The target is a periplasmic or secreted lipoprotein, or possibly one domain of it.

Target sequence: MPRLPPVSGQDLVRALKRLGFHEISQRGSHVKLRNGDTLCIVPLHRDLKKGTMAGILRQAKLSSEDVLKALMQ

Starting nanobody, numbered sequentially along the chain: DVQLVESGGGLVQPGGSLRLSCAASGFTVSRELLGWFRQAPGKEREFIGAIVPGDGSTYYEVSEKGRFTISRDNSKNTLYLQMNSLRPEDTAVYYCAAMVRRGDSPSEVYWGQGTLVTVSS

Backbone model:
């Protein structure tokens, strides 16, 4: 389980864009992002659950530290 | 109004120590993500580390090699950066930052004005 703080999907998308991802589509409340060959899908919920967060980081091939830094920028 | 005010910077000899403070107002430090950054002359702002809300788990940039420690004092609503074994390369303006969650709005990141640390013999 990641030790990231509770964040919204909007905050996480913003952090991912700072890490080189860009939005390629949105289907309902889910945003698909790409960085090179790497894809991830982020639900735009107000409070992402820890398991969902861990899954997204795994898809994005990012560490909690990478995301923490990007969240604060 | 959210405000962050750093203090404790100054001139220190190599090998010395300093503790920086970041007094927060307008939010509770234990409830938000806070961190320390620094910017040396002519360089980009560099992440030092962060402390997460709740249990106060900390994360540090690997290059710091355990010389820096982030803590907070909830009773004083203050964030700290303890810096040990200082080197001339640590010369920079040090900033605290907070990502403050807002109800239905995206979070906002607030920065202090910075405090200068100079490490020189």
């Amino acid at each position: 389980m990641p030790r990231l703080p509770p964040v919204s999907g909007q905050d996480l998308v913003r952090a991912l864009k700072r890490l080189g991802f860009h939005e390629i589509s949105q289907r309902g409340s889910h945003v698909k992002l790409r960085n090179g060959d790497t894809l991830c899908i982020v639900p735009l919920h107000r409070d992402l659950k820890k398991g969902t967060m861990a899954g997204i980081l795994r898809q994005a091939k990012l560490s909690s530290e990478d995301v923490l830094k990007a969240l604060m920028q | 109004d959210v405000q962050l005010v750093e203090s404790g910077g100054g001139l220190v000899q190599p090998g010395g120590s300093l503790r920086l403070s970041c007094a927060a107002s307008g939010f509770t430090v234990s409830r938000e993500l806070l961190g320390w950054f620094r910017q040396a002359p002519g360089k980009e702002r560099e992440f030092i580390g962060a402390i997460v809300p709740g249990d106060g788990s900390t994360y540090y940039e690997v290059s710091e090699k355990g010389r820096f420690t982030i803590s907070r004092d909830n009773s004083k609503n203050t964030l700290y950066l303890q810096m040990n074994s200082l080197r001339p390369e640590d010369t920079a303006v040090y900033y605290c930052a907070a990502m403050v969650r807002r109800g239905d709005s995206p979070s906002e990141v607030y920065w202090g004005q910075g405090t200068l640390v100079t490490v020189s013999s």

All structures and outcomes here are computed predictions, and none comes from an experiment.

What does R102I, in the binder's CDR3, do?

Prediction: Affinity is expected to stay about the same. Neither arginine nor isoleucine keeps a steady contact with the target, which may be why such different side chains are interchangeable. The starting design stays.

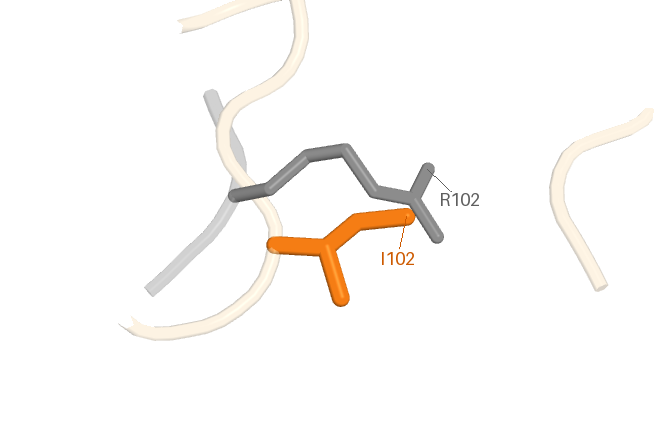
R102I, with no target residue near enough to draw; close-ups show old side chains in gray, new ones in orange and target residues in blue. These views use one predicted model apiece and draw its polar contacts as dashes; a bond that most other predictions lack is treated as absent in the text.

And P106T, further along the same loop?

Prediction: No real change is expected, so the mutation is set aside. Proline grazes target Q10, D11 and R14, and threonine is just as peripheral. Nearby, the binder's backbone gains a hydrogen bond to target S8 and loses one to R14, perhaps an even trade.

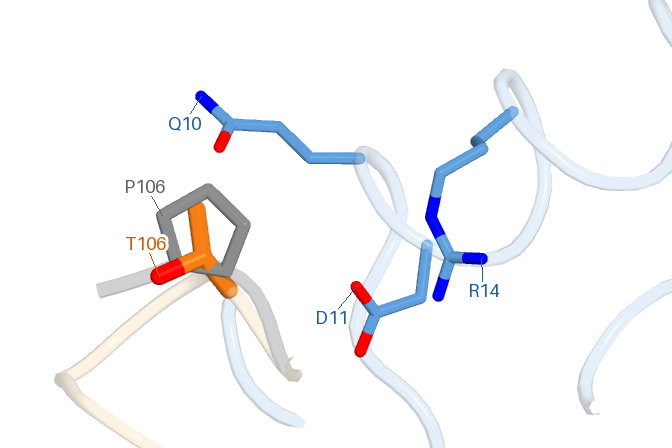
P106T beside target Q10, D11 and R14.

What happens with A97W, at the base of CDR3?

Prediction: This mutation is expected to reduce affinity and is dropped. Alanine only brushes target M72, whereas tryptophan packs against L71 and M72 and hydrogen-bonds to the M72 backbone. However, binder V109 loses its own contact with M72, suggesting that the large ring displaces existing packing.

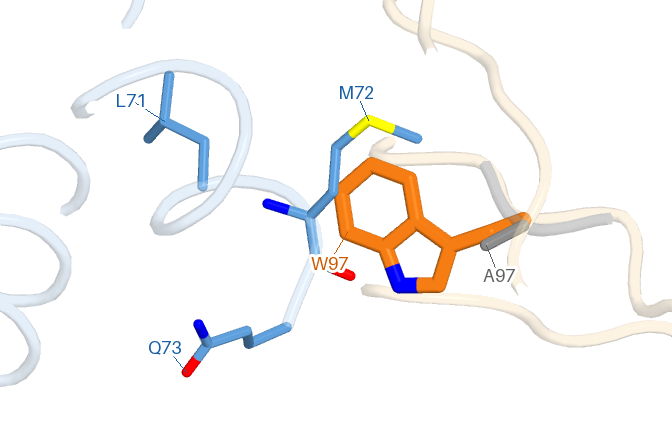
A97W with target L71, M72 and Q73.

How does a candidate with V52Y in CDR2 and M99R in CDR3 fare?

Prediction: The pair is expected to enhance affinity and becomes the best design so far. Arginine keeps methionine's packing against target L71, and adds a salt bridge to D11 and a hydrogen bond to the P6 backbone. Its long aliphatic stem and charged tip seem suited to a site with both a leucine and an acid. Where valine made only glancing contact, tyrosine rests on target R3 and P5 and bonds to the R3 backbone. The credit cannot be divided between the two.

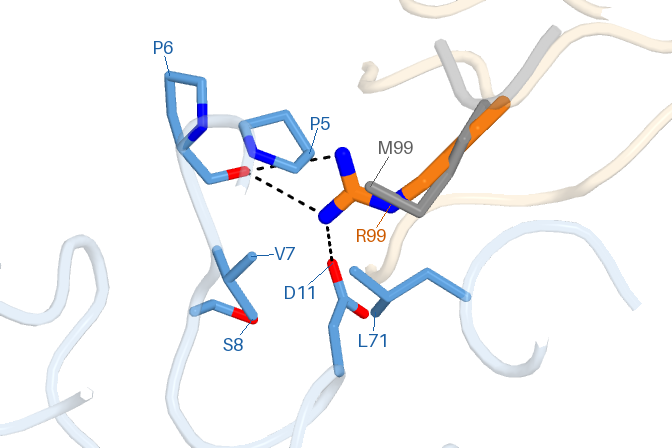
M99R among target P5, P6, V7, S8, D11 and L71.

What about Y52I and Y59H in CDR2, with S105H and P106R in CDR3?

Prediction: Together they are expected to help, and all four are carried forward. Isoleucine gives up tyrosine's contacts with target R3 and P5 to lie against the hydrophobic L68. Binder H59 preserves the old packing against target P2, E65 and L68 and the hydrogen bond to E65. Where serine had no lasting contact, binder H105 meets target Q10 and R46 and bonds through its backbone to S8. Binder R106 touches target R14 more lightly than proline did. The new packing at 52 and 105 is a plausible cause, though no mutation is isolated.

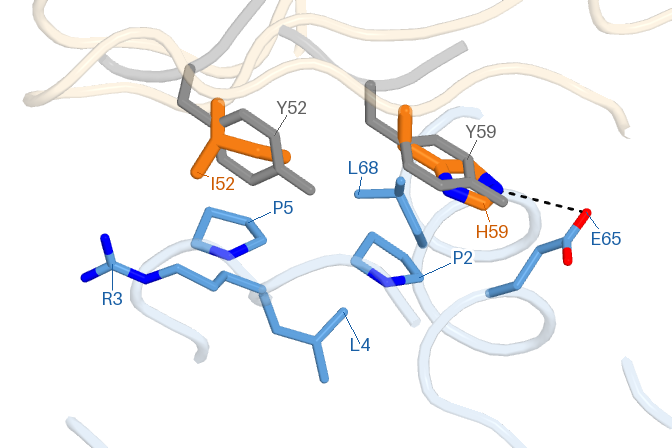
Y59H and Y52I with target residues including P2, R3, E65 and L68.

What follows from H105Y, which exchanges one CDR3 ring for another?

Prediction: Expected affinity is essentially unchanged, and histidine stays. Tyrosine retains the backbone bond to target S8 and the packing against Q10 and R46, and also reaches H45. Either ring appears to serve.

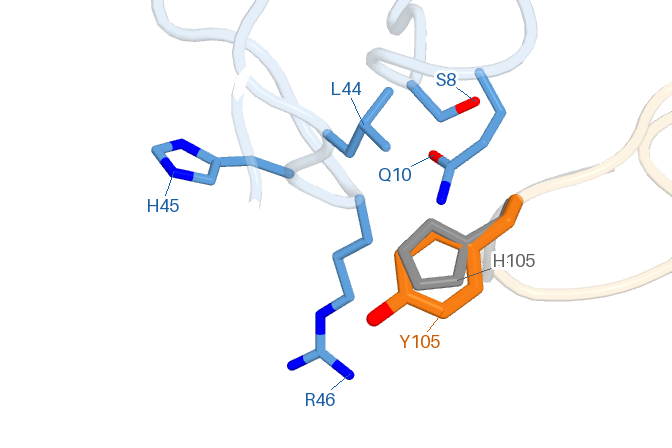
H105Y beside target S8, Q10, H45 and R46.

What if L34R in CDR1, A50R and I52V in CDR2, and R106H in CDR3 come together?

Prediction: This candidate is expected to hurt badly and is discarded. It cannot be placed reliably on the target, so its contacts are unknown. Beforehand, binder L34 and A50 lie at the edge of target M72, with A50 and I52 next to L68. Two bulky, charged arginines may be hard to accommodate by that hydrophobic patch.

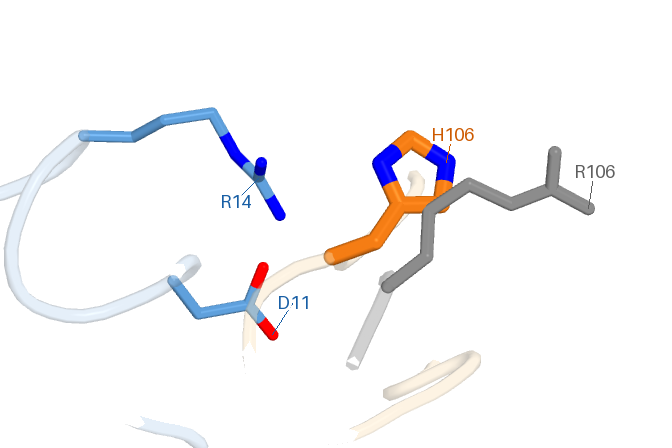
R106H near target D11 and R14, with the candidate laid onto the earlier design's pose.

How about D55Q in CDR2, plus A97D, R101W and V109Y in CDR3?

Prediction: A large reduction in affinity is expected, so none is kept. Glutamine loses aspartate's salt bridge to target R3. Binder D97 presses a charge against target M72, while Y109 leaves M72 for D11 and R14, and binder F37 also loses M72. Tryptophan at 101 gains packing along target P6 to S8 and R46, but this apparently cannot offset the disruption elsewhere.

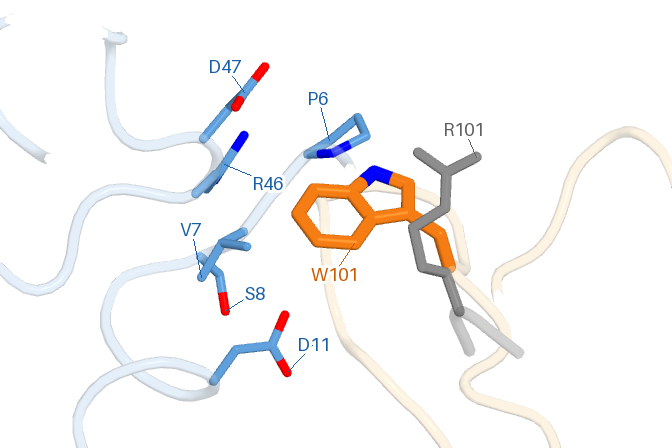
R101W with target P6, V7, S8, D11, R46 and D47.

What does I52T do on its own in CDR2?

Prediction: It is expected to reduce affinity sharply, and isoleucine stays. The smaller, more polar threonine loses the packing against target L68 and merely skims R3. Binder H59 also loses its hydrogen bond to target E65. Isoleucine therefore seems both to cover L68 and to support the neighbouring contact.

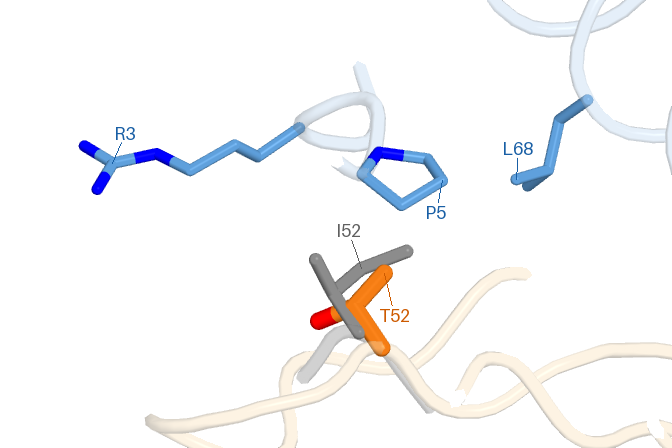
I52T beside target R3, P5 and L68.

And if I52T comes with L33V in CDR1, H59M in CDR2 and H105R in CDR3?

Prediction: The combination is expected to hurt greatly and is left behind. Valine keeps leucine's contacts with target P5, L68 and M72, but threonine again hardly reaches L68, and methionine lacks histidine's hydrogen bond to E65. Binder R105 adds a bond to the target's L44 backbone while bringing positive charge close to R46. Since I52T alone is so costly, the effects of the others remain uncertain.

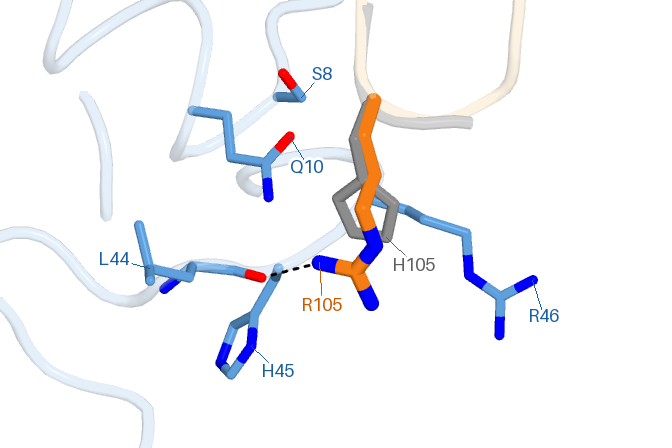
H105R with target S8, Q10, L44, H45 and R46.

What comes of pairing H105L and S107N in CDR3?

Prediction: Affinity is expected to fall steeply, and the pair is dropped. Leucine still lies against target R46, but the Q10 packing and the backbone bond to S8 disappear. Asparagine, like serine, hydrogen-bonds to target D11, while binder R99 loses its bond to the target's P6 backbone. The loop may sit less well, though either mutation could be responsible.

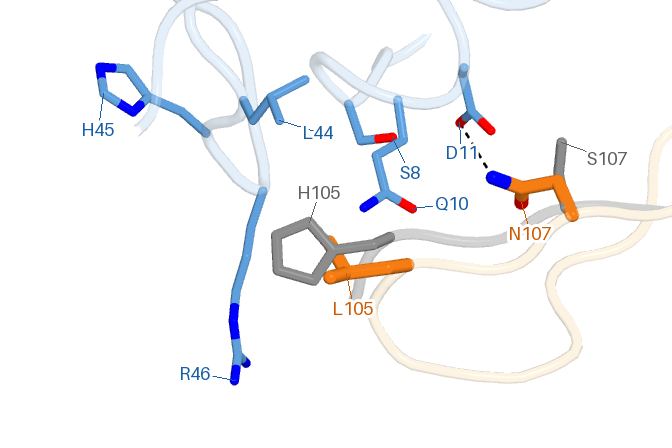
H105L and S107N near target residues including S8, Q10, D11 and R46.

Where does P53L in CDR2 lead, combined with A98R, D104N and S107R in CDR3?

Prediction: These mutations are expected to hurt severely, and none is retained. No dependable model of the complex emerges. In the best design so far, binder P53 rests on target P5, D104 pairs with target R46, S107 bonds to target D11, and A98 borders target M72. Replacing two small residues with arginines could crowd the interface, but that is conjecture.

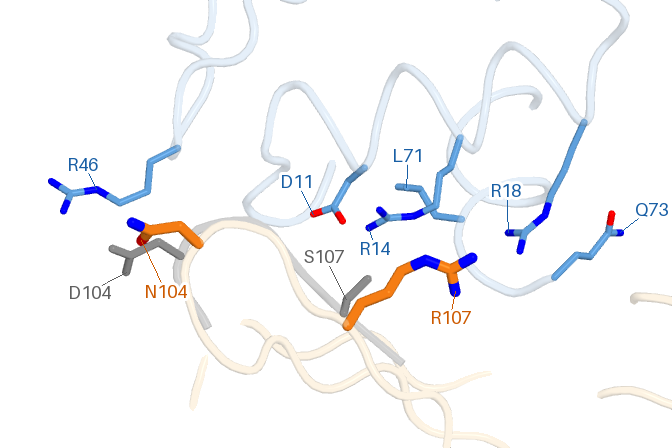
S107R and D104N with target residues including D11, R14, R18 and R46.

What is the effect of E32S, in CDR1?

Prediction: It is expected to enhance affinity, making this candidate the best design so far. Neither glutamate nor serine contacts the target steadily, so the effect looks indirect. Binder R101 gains a salt bridge to target D47 and a hydrogen bond to the R46 backbone, despite approaching R46's positive charge. Removing the binder's acid may free R101 to face the target, though the contacts do not establish this.

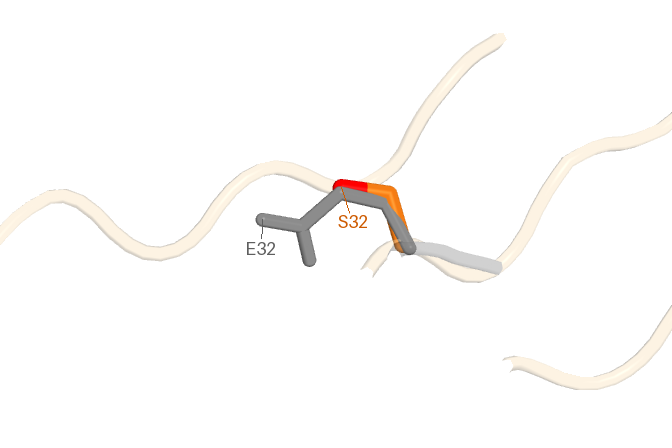
E32S, with no target residue close enough to be drawn.

How does CDR3 respond to R99L together with H105Y?

Prediction: The pair is expected to reduce affinity and is not adopted. Leucine maintains packing against target L71 but cannot form arginine's salt bridge to D11. Tyrosine keeps target S8 and R46 and gains H45, but loses Q10 and a backbone bond to R14. Because H105Y was neutral in an earlier design, the missing salt bridge is the likelier cause.

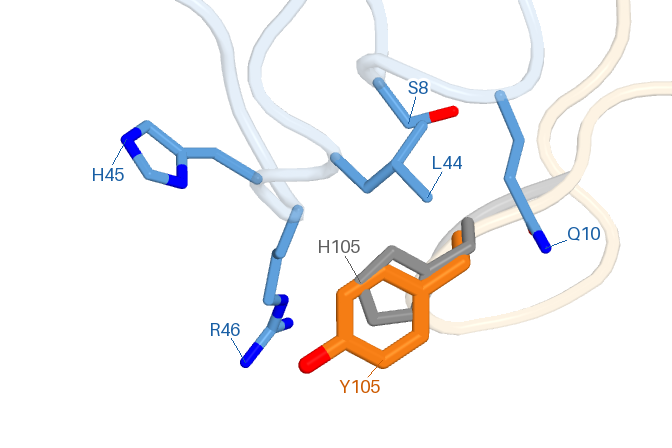
H105Y alongside target S8, Q10, L44, H45 and R46.

What about G35I in CDR1 with S107R in CDR3?

Prediction: A large loss of affinity is expected, so both are discarded. Isoleucine packs against target L68 and M72, where glycine scarcely reached M72, but arginine loses serine's hydrogen bonds to target D11. The bond from binder H59 to target E65 and the salt bridge from binder E61 to target K69 also vanish. Added bulk at either site may shift the whole binder.

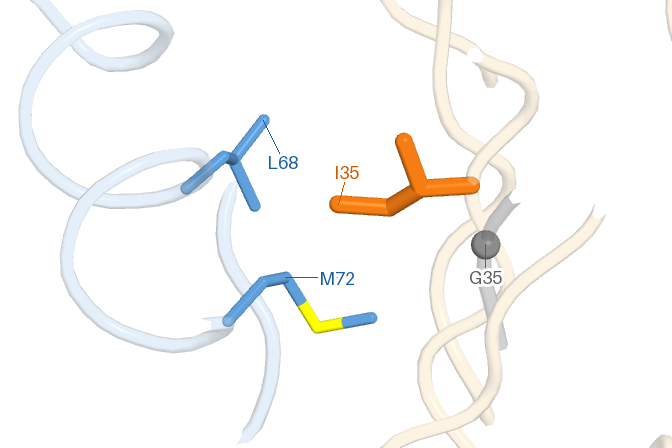
G35I beside target L68 and M72.

What happens when D104G removes a CDR3 side chain?

Prediction: Affinity is expected to hold roughly level, and the best design so far keeps aspartate. Glycine gives up both the packing and the salt bridge with target R46. That pairing seems to contribute little overall, as can happen when water competes for the charges.

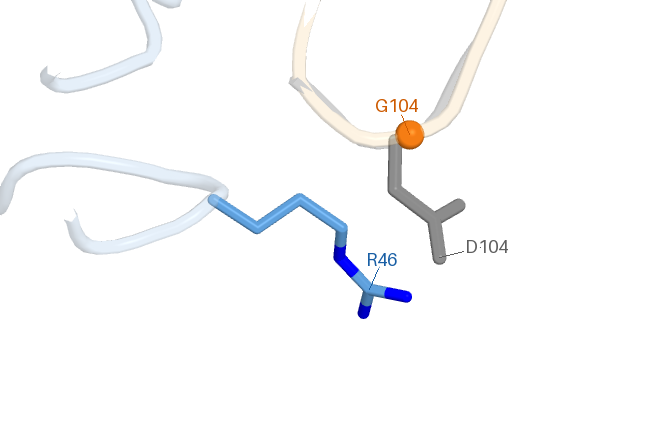
D104G next to target R46.

How does L33I in CDR1 fare alongside H59R in CDR2?

Prediction: This candidate is expected to hurt a great deal and is set aside. Isoleucine meets the same target residues as leucine: P5, L68 and M72. Arginine loses histidine's packing against target P2, but forms a salt bridge with E65 and a hydrogen bond to S64. Binder R99 also ends up near the like charge of target R18. Altered fit is possible, but the contacts do not clearly explain so large a loss.

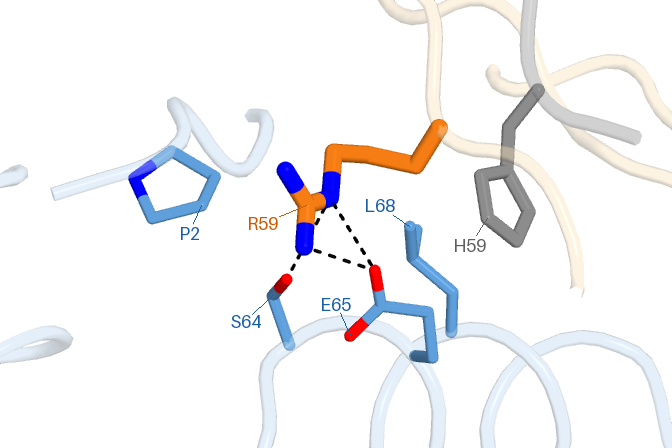
H59R with target P2, S64, E65 and L68.

The best design overall carries E32S, V52I, Y59H, M99R, S105H and P106R, and its predicted affinity is far better than that of the starting nanobody.

Final sequence: DVQLVESGGGLVQPGGSLRLSCAASGFTVSRSLLGWFRQAPGKEREFIGAIIPGDGSTHYEVSEKGRFTISRDNSKNTLYLQMNSLRPEDTAVYYCAARVRRGDHRSEVYWGQGTLVTVSS

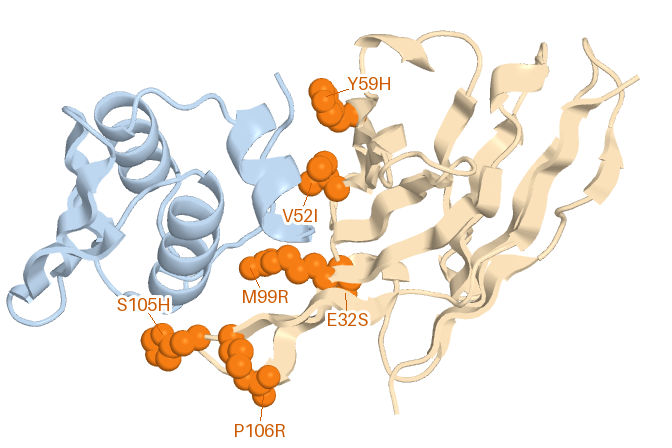
The final complex, with the target in pale blue, the binder in pale orange and side chains that differ from the start as orange spheres.

What, then, does this target want from a binder? The predictions favor closely fitted hydrophobic side chains over target P5, L68 and M72, supplied by binder L33, F37, I52, P53 and V109. Position 52 has the most direct evidence, since threonine alone there is very costly.

Around that patch, they favor matched polar partners. Binder R99 spans target L71 and D11, the small S107 hydrogen-bonds to target D11, and H59 bonds to target E65. A histidine or tyrosine ring at binder position 105 lies against target R46. Binder D55, E61 and R101 form salt bridges with target R3, K69 and D47 respectively, although none is tested alone. Serine is preferred to glutamate at binder position 32, while 102, 104 and 106 tolerate the single mutations tried.

The predictions disfavor tryptophan at binder position 97, and also combinations that put bulk or charge at 34, 35, 50, 97 or 98 beside target M72, or that enlarge S107. Extra contacts are no guarantee of higher predicted affinity, particularly when they displace ones already in place.